Interviewer: Which surface does this nanobody cover on its target, a NIPSNAP domain-containing protein from an Actinomycetota bacterium?

The target is: MTRIADVDYYEPKPGQAMAMLGQFAEAKALMIKAGASEVVVAQSQGGTSPGTFVFQVQYESGATFGATVDGLTTNQAWMEFWARISENPTATLVRHEMFTGVDI

The starting binder is: QVQLQESGGGLVQAGGSLRLSCAASGSISEFLASTWYRQAPGKQREWVATMSLTGKTTYASSVEGRFTLSRDNAKNTVYLQMNSLKPEDTAVYYCNLFRFFASYWGQGTQVTVSS

Structure prediction before any mutation:
């Protein structure tokens, strides 16, 4: 099965880094419950977007990825969280990347 | 950084049809959801319909069977086909694209349904 990583890079709005990390923690819990296999939060230390924060959601397969994302559109807890994010945005999306696992 | 532009609104008689477009300045295929909302004067904004990243659609009960979401990823555009329009569908219609912690809105397009 092909593992999937869906990776976002965010820059917190001025003074909003702690609020953003709180939202990341809440989203991590919701995504794990919705079907993600893992969520990784990190800060980029170099490369193209140094200093941005990474929100990476991992899935065991493309099928799990699709089912999880589709399920969000009817997930009450997620929809309530999304409404709060939309009213109090704390970050700007800098870059999005998607990866498939390579077994070696 | 993604900009959205709604179009296709206008005046139409009850029973008529309109197709709204939401054109994005960048790729739409990466967003978790694309959503239409509407707001009539003096009312709260109302959810109309959502399309997931895989293309699954859901609709408010007030529009189900009459409205259809679709998209064209090559044109970075989401569409709302509105059939059998009623006067209560009169509102400004807003498009939204959502990605975890980023939410982008258009400025809206007016739909007016006369009886």
């Amino acid at each position: 099965m092909t593992r999937i990583a869906d990776v976002d890079y965010y820059e917190p709005k001025p003074g909003q880094a702690m609020a953003m990390l709180g939202q990341f923690a809440e989203a991590k819990a919701l995504m794990i419950k919705a079907g993600a296999s893992e969520v990784v939060v990190a800060q980029s230390q170099g490369g193209t977007s140094p200093g941005t924060f990474v929100f990476q959601v991992q899935y065991e397969s493309g099928a799990t990825f699709g089912a999880t994302v589709d399920g969000l559109t009817t997930n009450q807890a997620w929809m309530e969280f999304w409404a709060r994010i939309s009213e109090n945005p704390t970050a700007t999306l800098v870059r999005h990347e998607m990866f498939t696992g390579v077994d070696i | 950084q993604v900009q959205l532009q709604e179009s296709g609104g206008g005046l139409v008689q009850a029973g008529g049809s309109l197709r709204l477009s939401c054109a994005a300045s960048g790729s739409i295929s990466e967003f978790l959801a694309s959503t239409w909302y509407r707001q009539a004067p003096g009312k709260q904004r109302e959810w109309v319909a959502t399309m997931s990243l895989t293309g699954k659609t859901t609709y408010a009960s007030s529009v189900e069977g009459r409205f259809t979401l679709s998209r064209d990823n090559a044109k970075n555009t989401v569409y709302l086909q509105m059939n059998s329009l009623k006067p209560e569908d009169t509102a400004v219609y807003y498009c939204n694209l959502f990605r975890f912690f980023a939410s982008y809105w258009g400025q809206g397009t007016q739909v007016t349904v006369s009886s």

Designer: It covers helices and strands bearing aromatic, aliphatic and acidic side chains. All structures and outcomes here are computed predictions, not measurements. Numbering runs sequentially along each chain, without an antibody scheme.

Interviewer: In the first trial, which binds more tightly, the L53K variant or the starting design?

Designer: Neither; they are predicted to be about equivalent. In CDR2, leucine rests against target F65 and V69, while lysine keeps only F65.

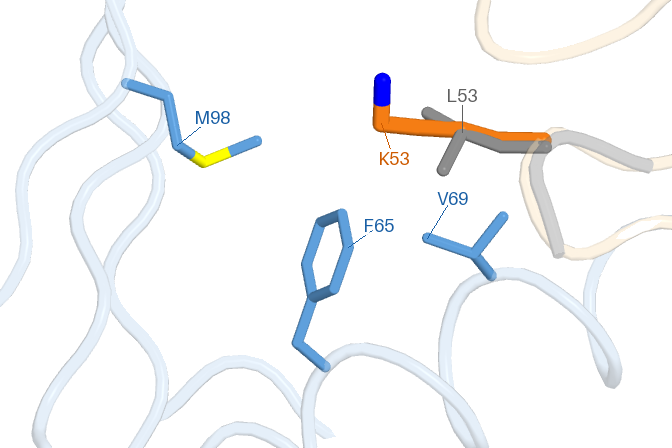
L53K beside target F65 and V69, with the old side chain gray, the new one orange and target residues blue. In every panel, a dashed line is a polar contact in that particular model; the text counts only contacts that most of the models share.

Interviewer: Imagine L53S instead. How would affinity compare?

Designer: Predicted affinity is roughly unchanged. Serine only grazes target F65 and V69, suggesting that this hydrophobic contact is dispensable. The starting design remains the running best.

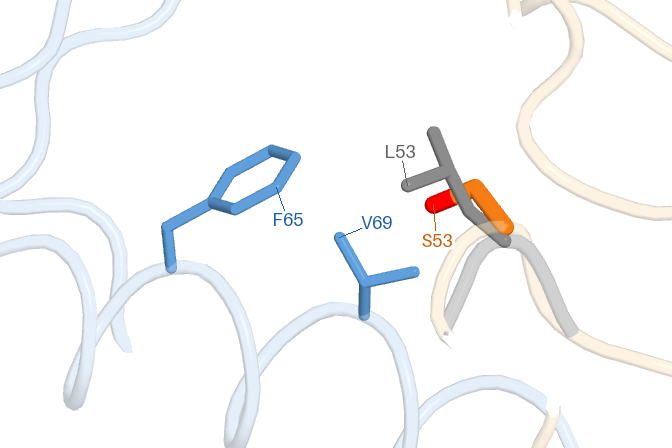
L53S beside target F65 and V69.

Interviewer: Were the binder to carry F98Y+R99L, how would it fare?

Designer: Far worse, the prediction says. In CDR3, F98 lies against target W78 and W82, while R99 forms salt bridges with target D6 and D8. Leucine cannot pair with those acids, a plausible cause, but the variant cannot be placed reliably, so its contacts are unknown.

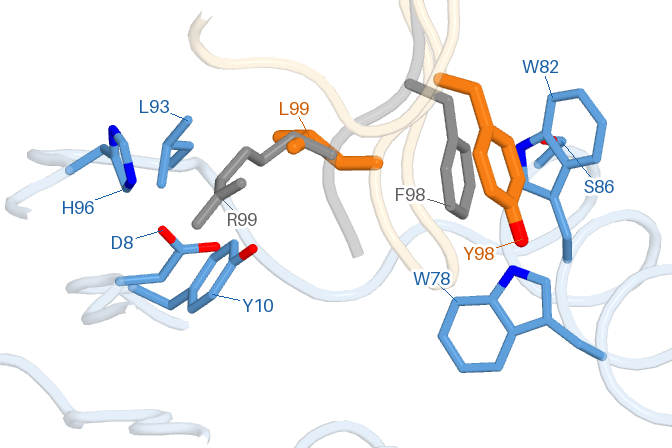
F98Y+R99L laid onto the earlier pose, near target D8, W78, W82 and H96.

Interviewer: What does F101L+S103G do to binding?

Designer: It strengthens predicted binding and becomes the running best. In CDR3, leucine keeps the backbone hydrogen bond to target Y10 and contact with Y10, Q23 and F24, giving up A27, F55 and F81. Glycine, like serine, only brushes target S86. Elsewhere, binder R45 gains a salt bridge to target E87. The loop may settle more easily, but neither replacement can take sole credit.

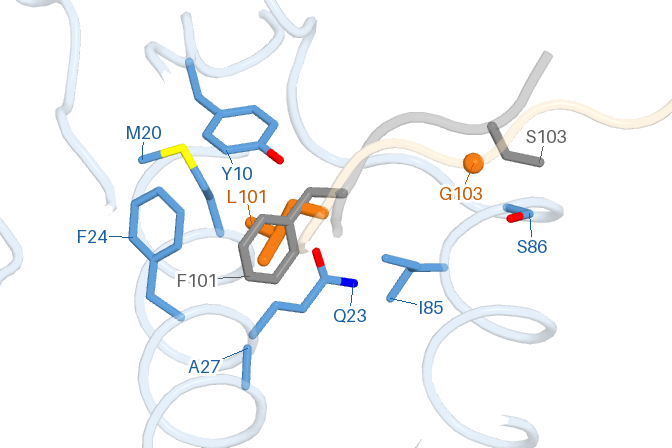
F101L+S103G near target Y10, Q23, F24 and S86.

Interviewer: How would binding shift with E30K+R99S?

Designer: It is predicted to weaken sharply. In CDR1, lysine reaches target L93 and H96, where glutamate only skimmed H96. Serine hydrogen-bonds to target D8 but loses arginine's salt bridges and its bond to target H96. Removing the positive charge beside those acids is the likelier cause.

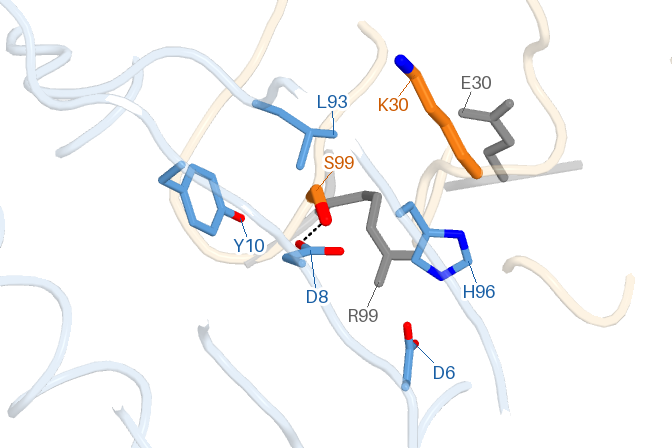
E30K+R99S near target D6, D8, L93 and H96.

Interviewer: Does L53Y+G103L weaken or strengthen binding?

Designer: It weakens modelled binding. Tyrosine adds target V69 to the F65 contact, and leucine meets target I85 and S86, where glycine hardly reached. However, binder R45 loses its salt bridge. Bulk at either site may shift the binder unfavorably.

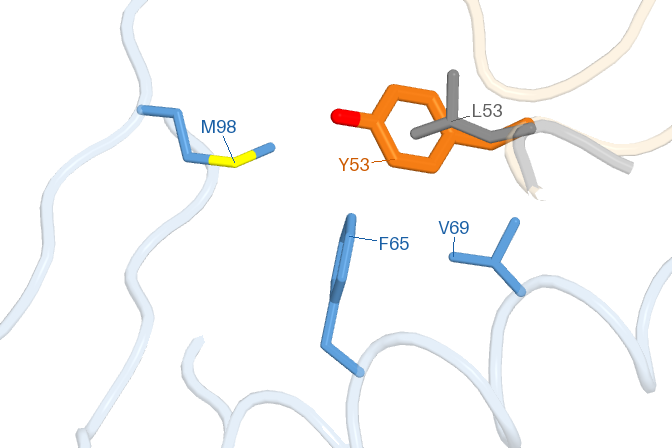
L53Y beside target F65 and V69.

Interviewer: Which binds more tightly, E30Y+F100M or the running best?

Designer: They look equivalent in the prediction. Tyrosine makes fuller contact with target H96. In CDR3, methionine keeps phenylalanine's contacts with target D6, D8, F55 and V57, losing M31 and W78. A long, flexible hydrophobic side chain seems an adequate substitute.

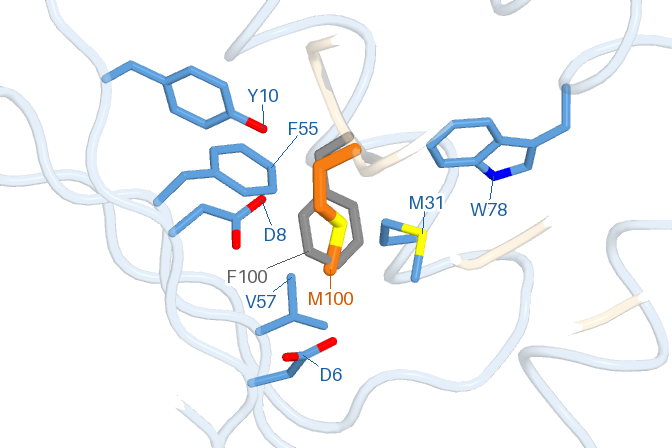
F100M among target M31, F55, V57 and W78.

Interviewer: Imagine a version differing only by T54V+G103F. How would its affinity compare?

Designer: Lower affinity is predicted. In CDR2, valine lacks the hydroxyl through which threonine bonds to target D70. Phenylalanine spreads over target W82, I85, S86 and P89, well beyond glycine's reach. The lost bond, the added bulk or both could be responsible.

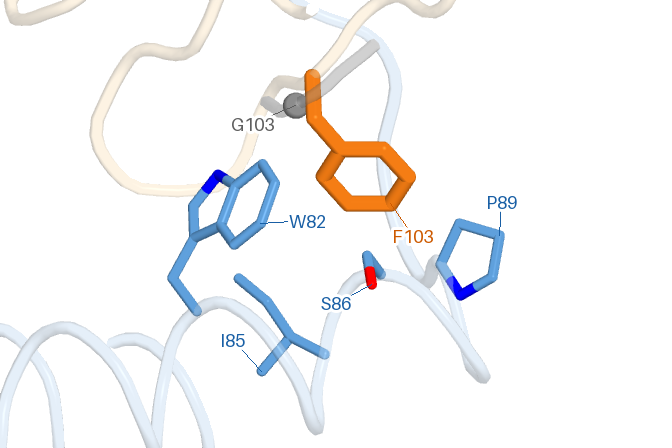
G103F beside target W82, I85, S86 and P89.

Interviewer: How would a binder carrying T58N+L101F fare?

Designer: It is expected to fare worse. In CDR2, asparagine, like threonine, hydrogen-bonds to target T73 and touches T74. Phenylalanine regains target A27, F55 and F81, but binder F100 loses contact with target D6 and D8. The larger ring may displace its neighbor.

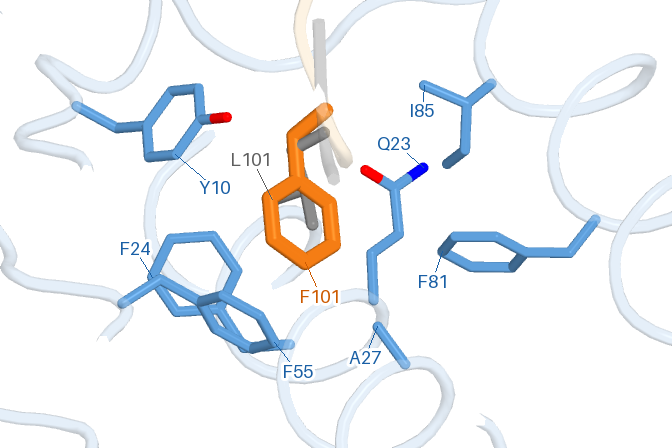
L101F among target Y10, A27, F55 and F81.

Interviewer: What does E30Y do alone?

Designer: Nothing notable; predicted binding holds steady. Tyrosine leans on target H96 where glutamate only skims it, apparently adding little.

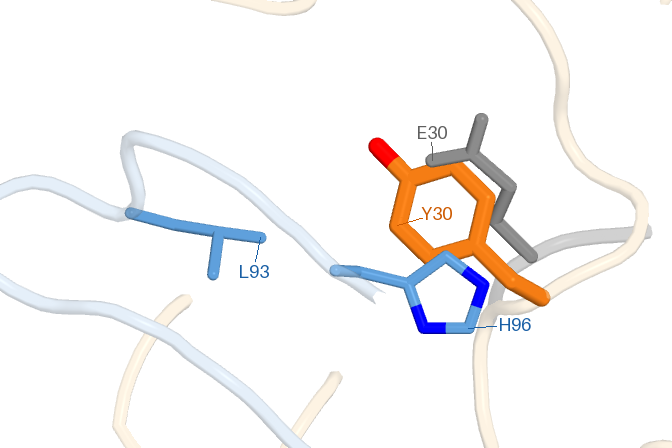
E30Y beside target L93 and H96.

Interviewer: How would binding shift if the binder took on S52R+F100Y?

Designer: The prediction is that it weakens. In CDR2, arginine trades serine's hydrogen bond with target D70 for one to the backbone of target G66. Tyrosine adds bonds to target D6, Y59 and W82 but loses contact with D8 and W78. The new bonds may not repay losing the serine's bond or burying a hydroxyl.

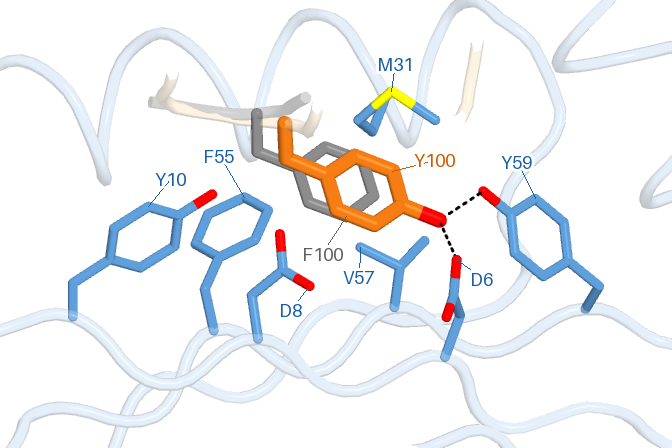
F100Y among target D6, F55, V57 and Y59.

Interviewer: Does S52T+F100V weaken or strengthen binding?

Designer: It weakens computed binding. Threonine preserves serine's bond to target D70, whereas valine retains only target F55 from phenylalanine's broad set of contacts. Valine is probably too short to fill that pocket.

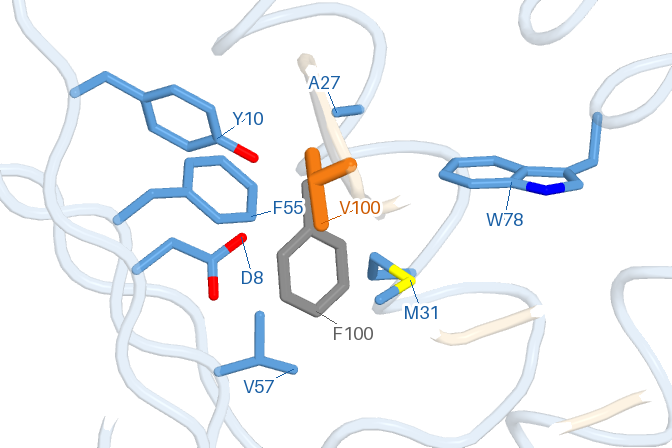
F100V among target M31, F55, V57 and W78.

Interviewer: Compare L53S+L101F with the running best. Which binds more tightly?

Designer: The running best, by a large predicted margin. Serine loosens contact with target F65, and phenylalanine again reaches target A27, F55 and F81. Meanwhile binder R99 and F100 lose packing against target D8 and D6, respectively. Since L53S is neutral in the starting design, suspicion falls on L101F.

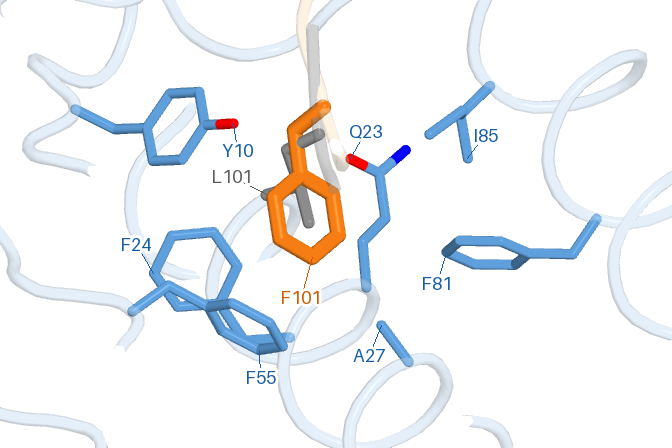
L101F among target Y10, F24, F55 and F81.

Interviewer: Suppose the only difference is L53S+F98K. How would affinity compare?

Designer: Predicted affinity is higher, and this becomes the running best. Serine again largely lets go of target F65. Lysine keeps phenylalanine's contacts with target W78 and W82, and binder A33 now touches W78 too. A positive side chain can interact favorably with tryptophan rings, which may explain the gain, although F98K is not tested alone.

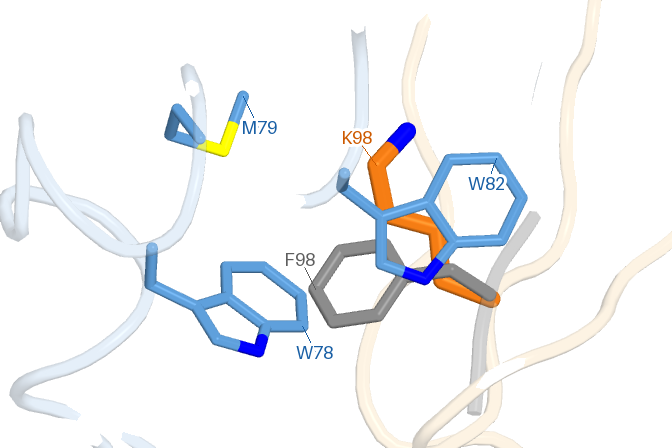
F98K beside target W78, M79 and W82.

Interviewer: Were that binder to carry A33Q, how would it fare?

Designer: Better, by the prediction, so this replacement is carried forward. In CDR1, alanine simply touches target W78, while glutamine hydrogen-bonds to it and to the backbone of target L72. Binder K98 gives up its own contact with that tryptophan. The longer amide side chain seems to reach polar partners that a methyl group cannot satisfy.

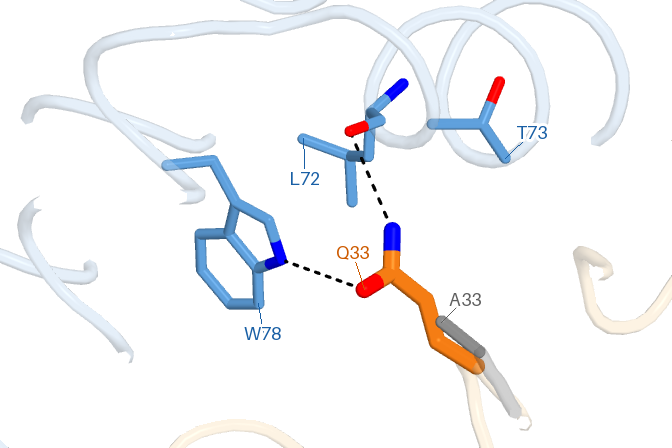
A33Q beside target L72, T73 and W78.

Interviewer: What does T58Y do to binding?

Designer: It greatly weakens predicted binding. Tyrosine still touches target T73 and T74 but loses threonine's bond to the T73 backbone. Binder Q33 also loses its bond to target W78, and framework W47 leaves target M79. The ring may be too large for this polar arrangement.

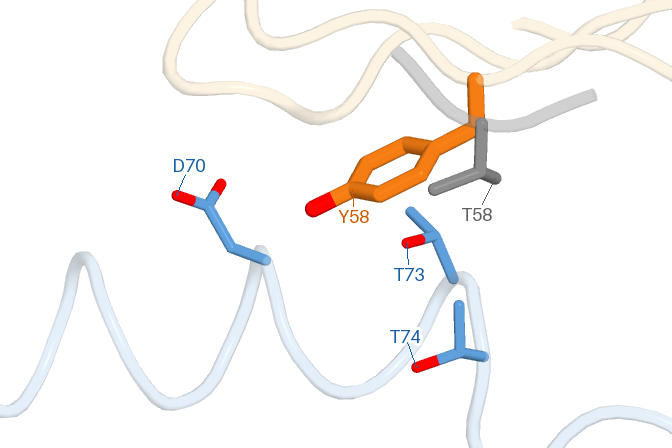
T58Y beside target D70, T73 and T74.

Interviewer: How would binding shift with F100L+L101F?

Designer: It is expected to weaken. Leucine gains target W78 but loses D6, D8, V57 and the backbone bond to Y10. Phenylalanine adds target A27, F55 and F81, while binder R99 loses its bond to target H96. Moving the ring along the loop appears to unsettle these neighboring contacts.

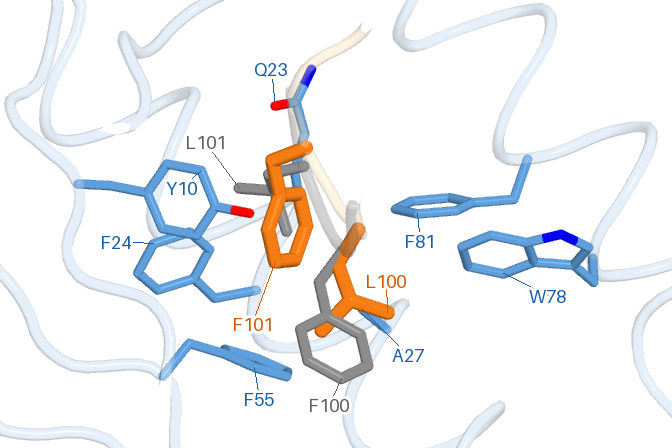
F100L+L101F among target Y10, F24, F55, W78 and F81.

Interviewer: Does L101I weaken or strengthen binding?

Designer: Neither; modelled binding is steady, and leucine stays. Isoleucine keeps the backbone bond to target Y10 and the contacts with Y10, Q23 and F24, adding F81. Either aliphatic shape seems to fit.

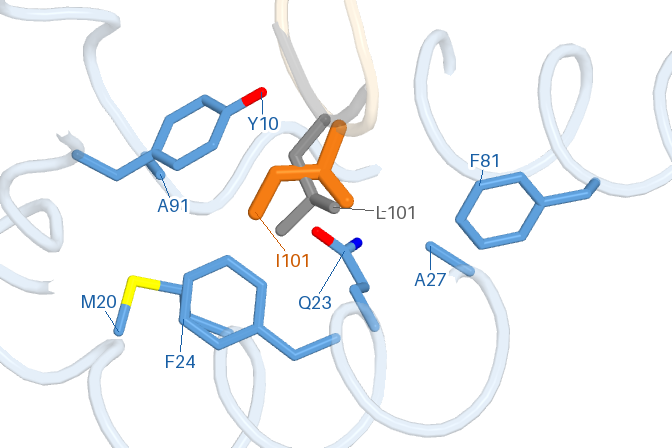
L101I among target Y10, Q23, F24 and F81.

Interviewer: Which design is best overall?

Designer: The one carrying A33Q+L53S+F98K+F101L+S103G, predicted to bind far better than the start, with a confidently modelled interface.

Its sequence is: QVQLQESGGGLVQAGGSLRLSCAASGSISEFLQSTWYRQAPGKQREWVATMSSTGKTTYASSVEGRFTLSRDNAKNTVYLQMNSLKPEDTAVYYCNLKRFLAGYWGQGTQVTVSS

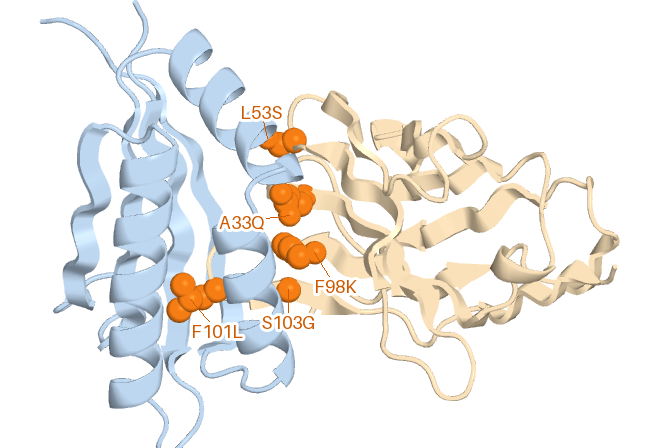
The final complex, with the target pale blue, the binder pale orange and the changed side chains as orange spheres.

Interviewer: What does this target want from a binder?

Designer: In CDR3, the predictions favor arginine at 99 against target D6 and D8, a long hydrophobic side chain such as phenylalanine or methionine at 100 against target F55 and V57, and leucine or isoleucine at 101 beside target Y10 and F24. Lysine at binder 98 appears to suit target W82. Outside that loop they favor hydrogen bonds: binder Q33 to target L72 and W78, binder S52 and T54 to target D70, and binder T58 to target T73. Binder positions 30 and 53 look more tolerant.

They disfavor tyrosine at binder 58. Judging from paired replacements, with less certainty, they also disfavor removing the binder's R99, shortening 100 to valine or leucine, restoring phenylalanine at 101, and adding bulk at 103, even where a larger side chain touches more of the target.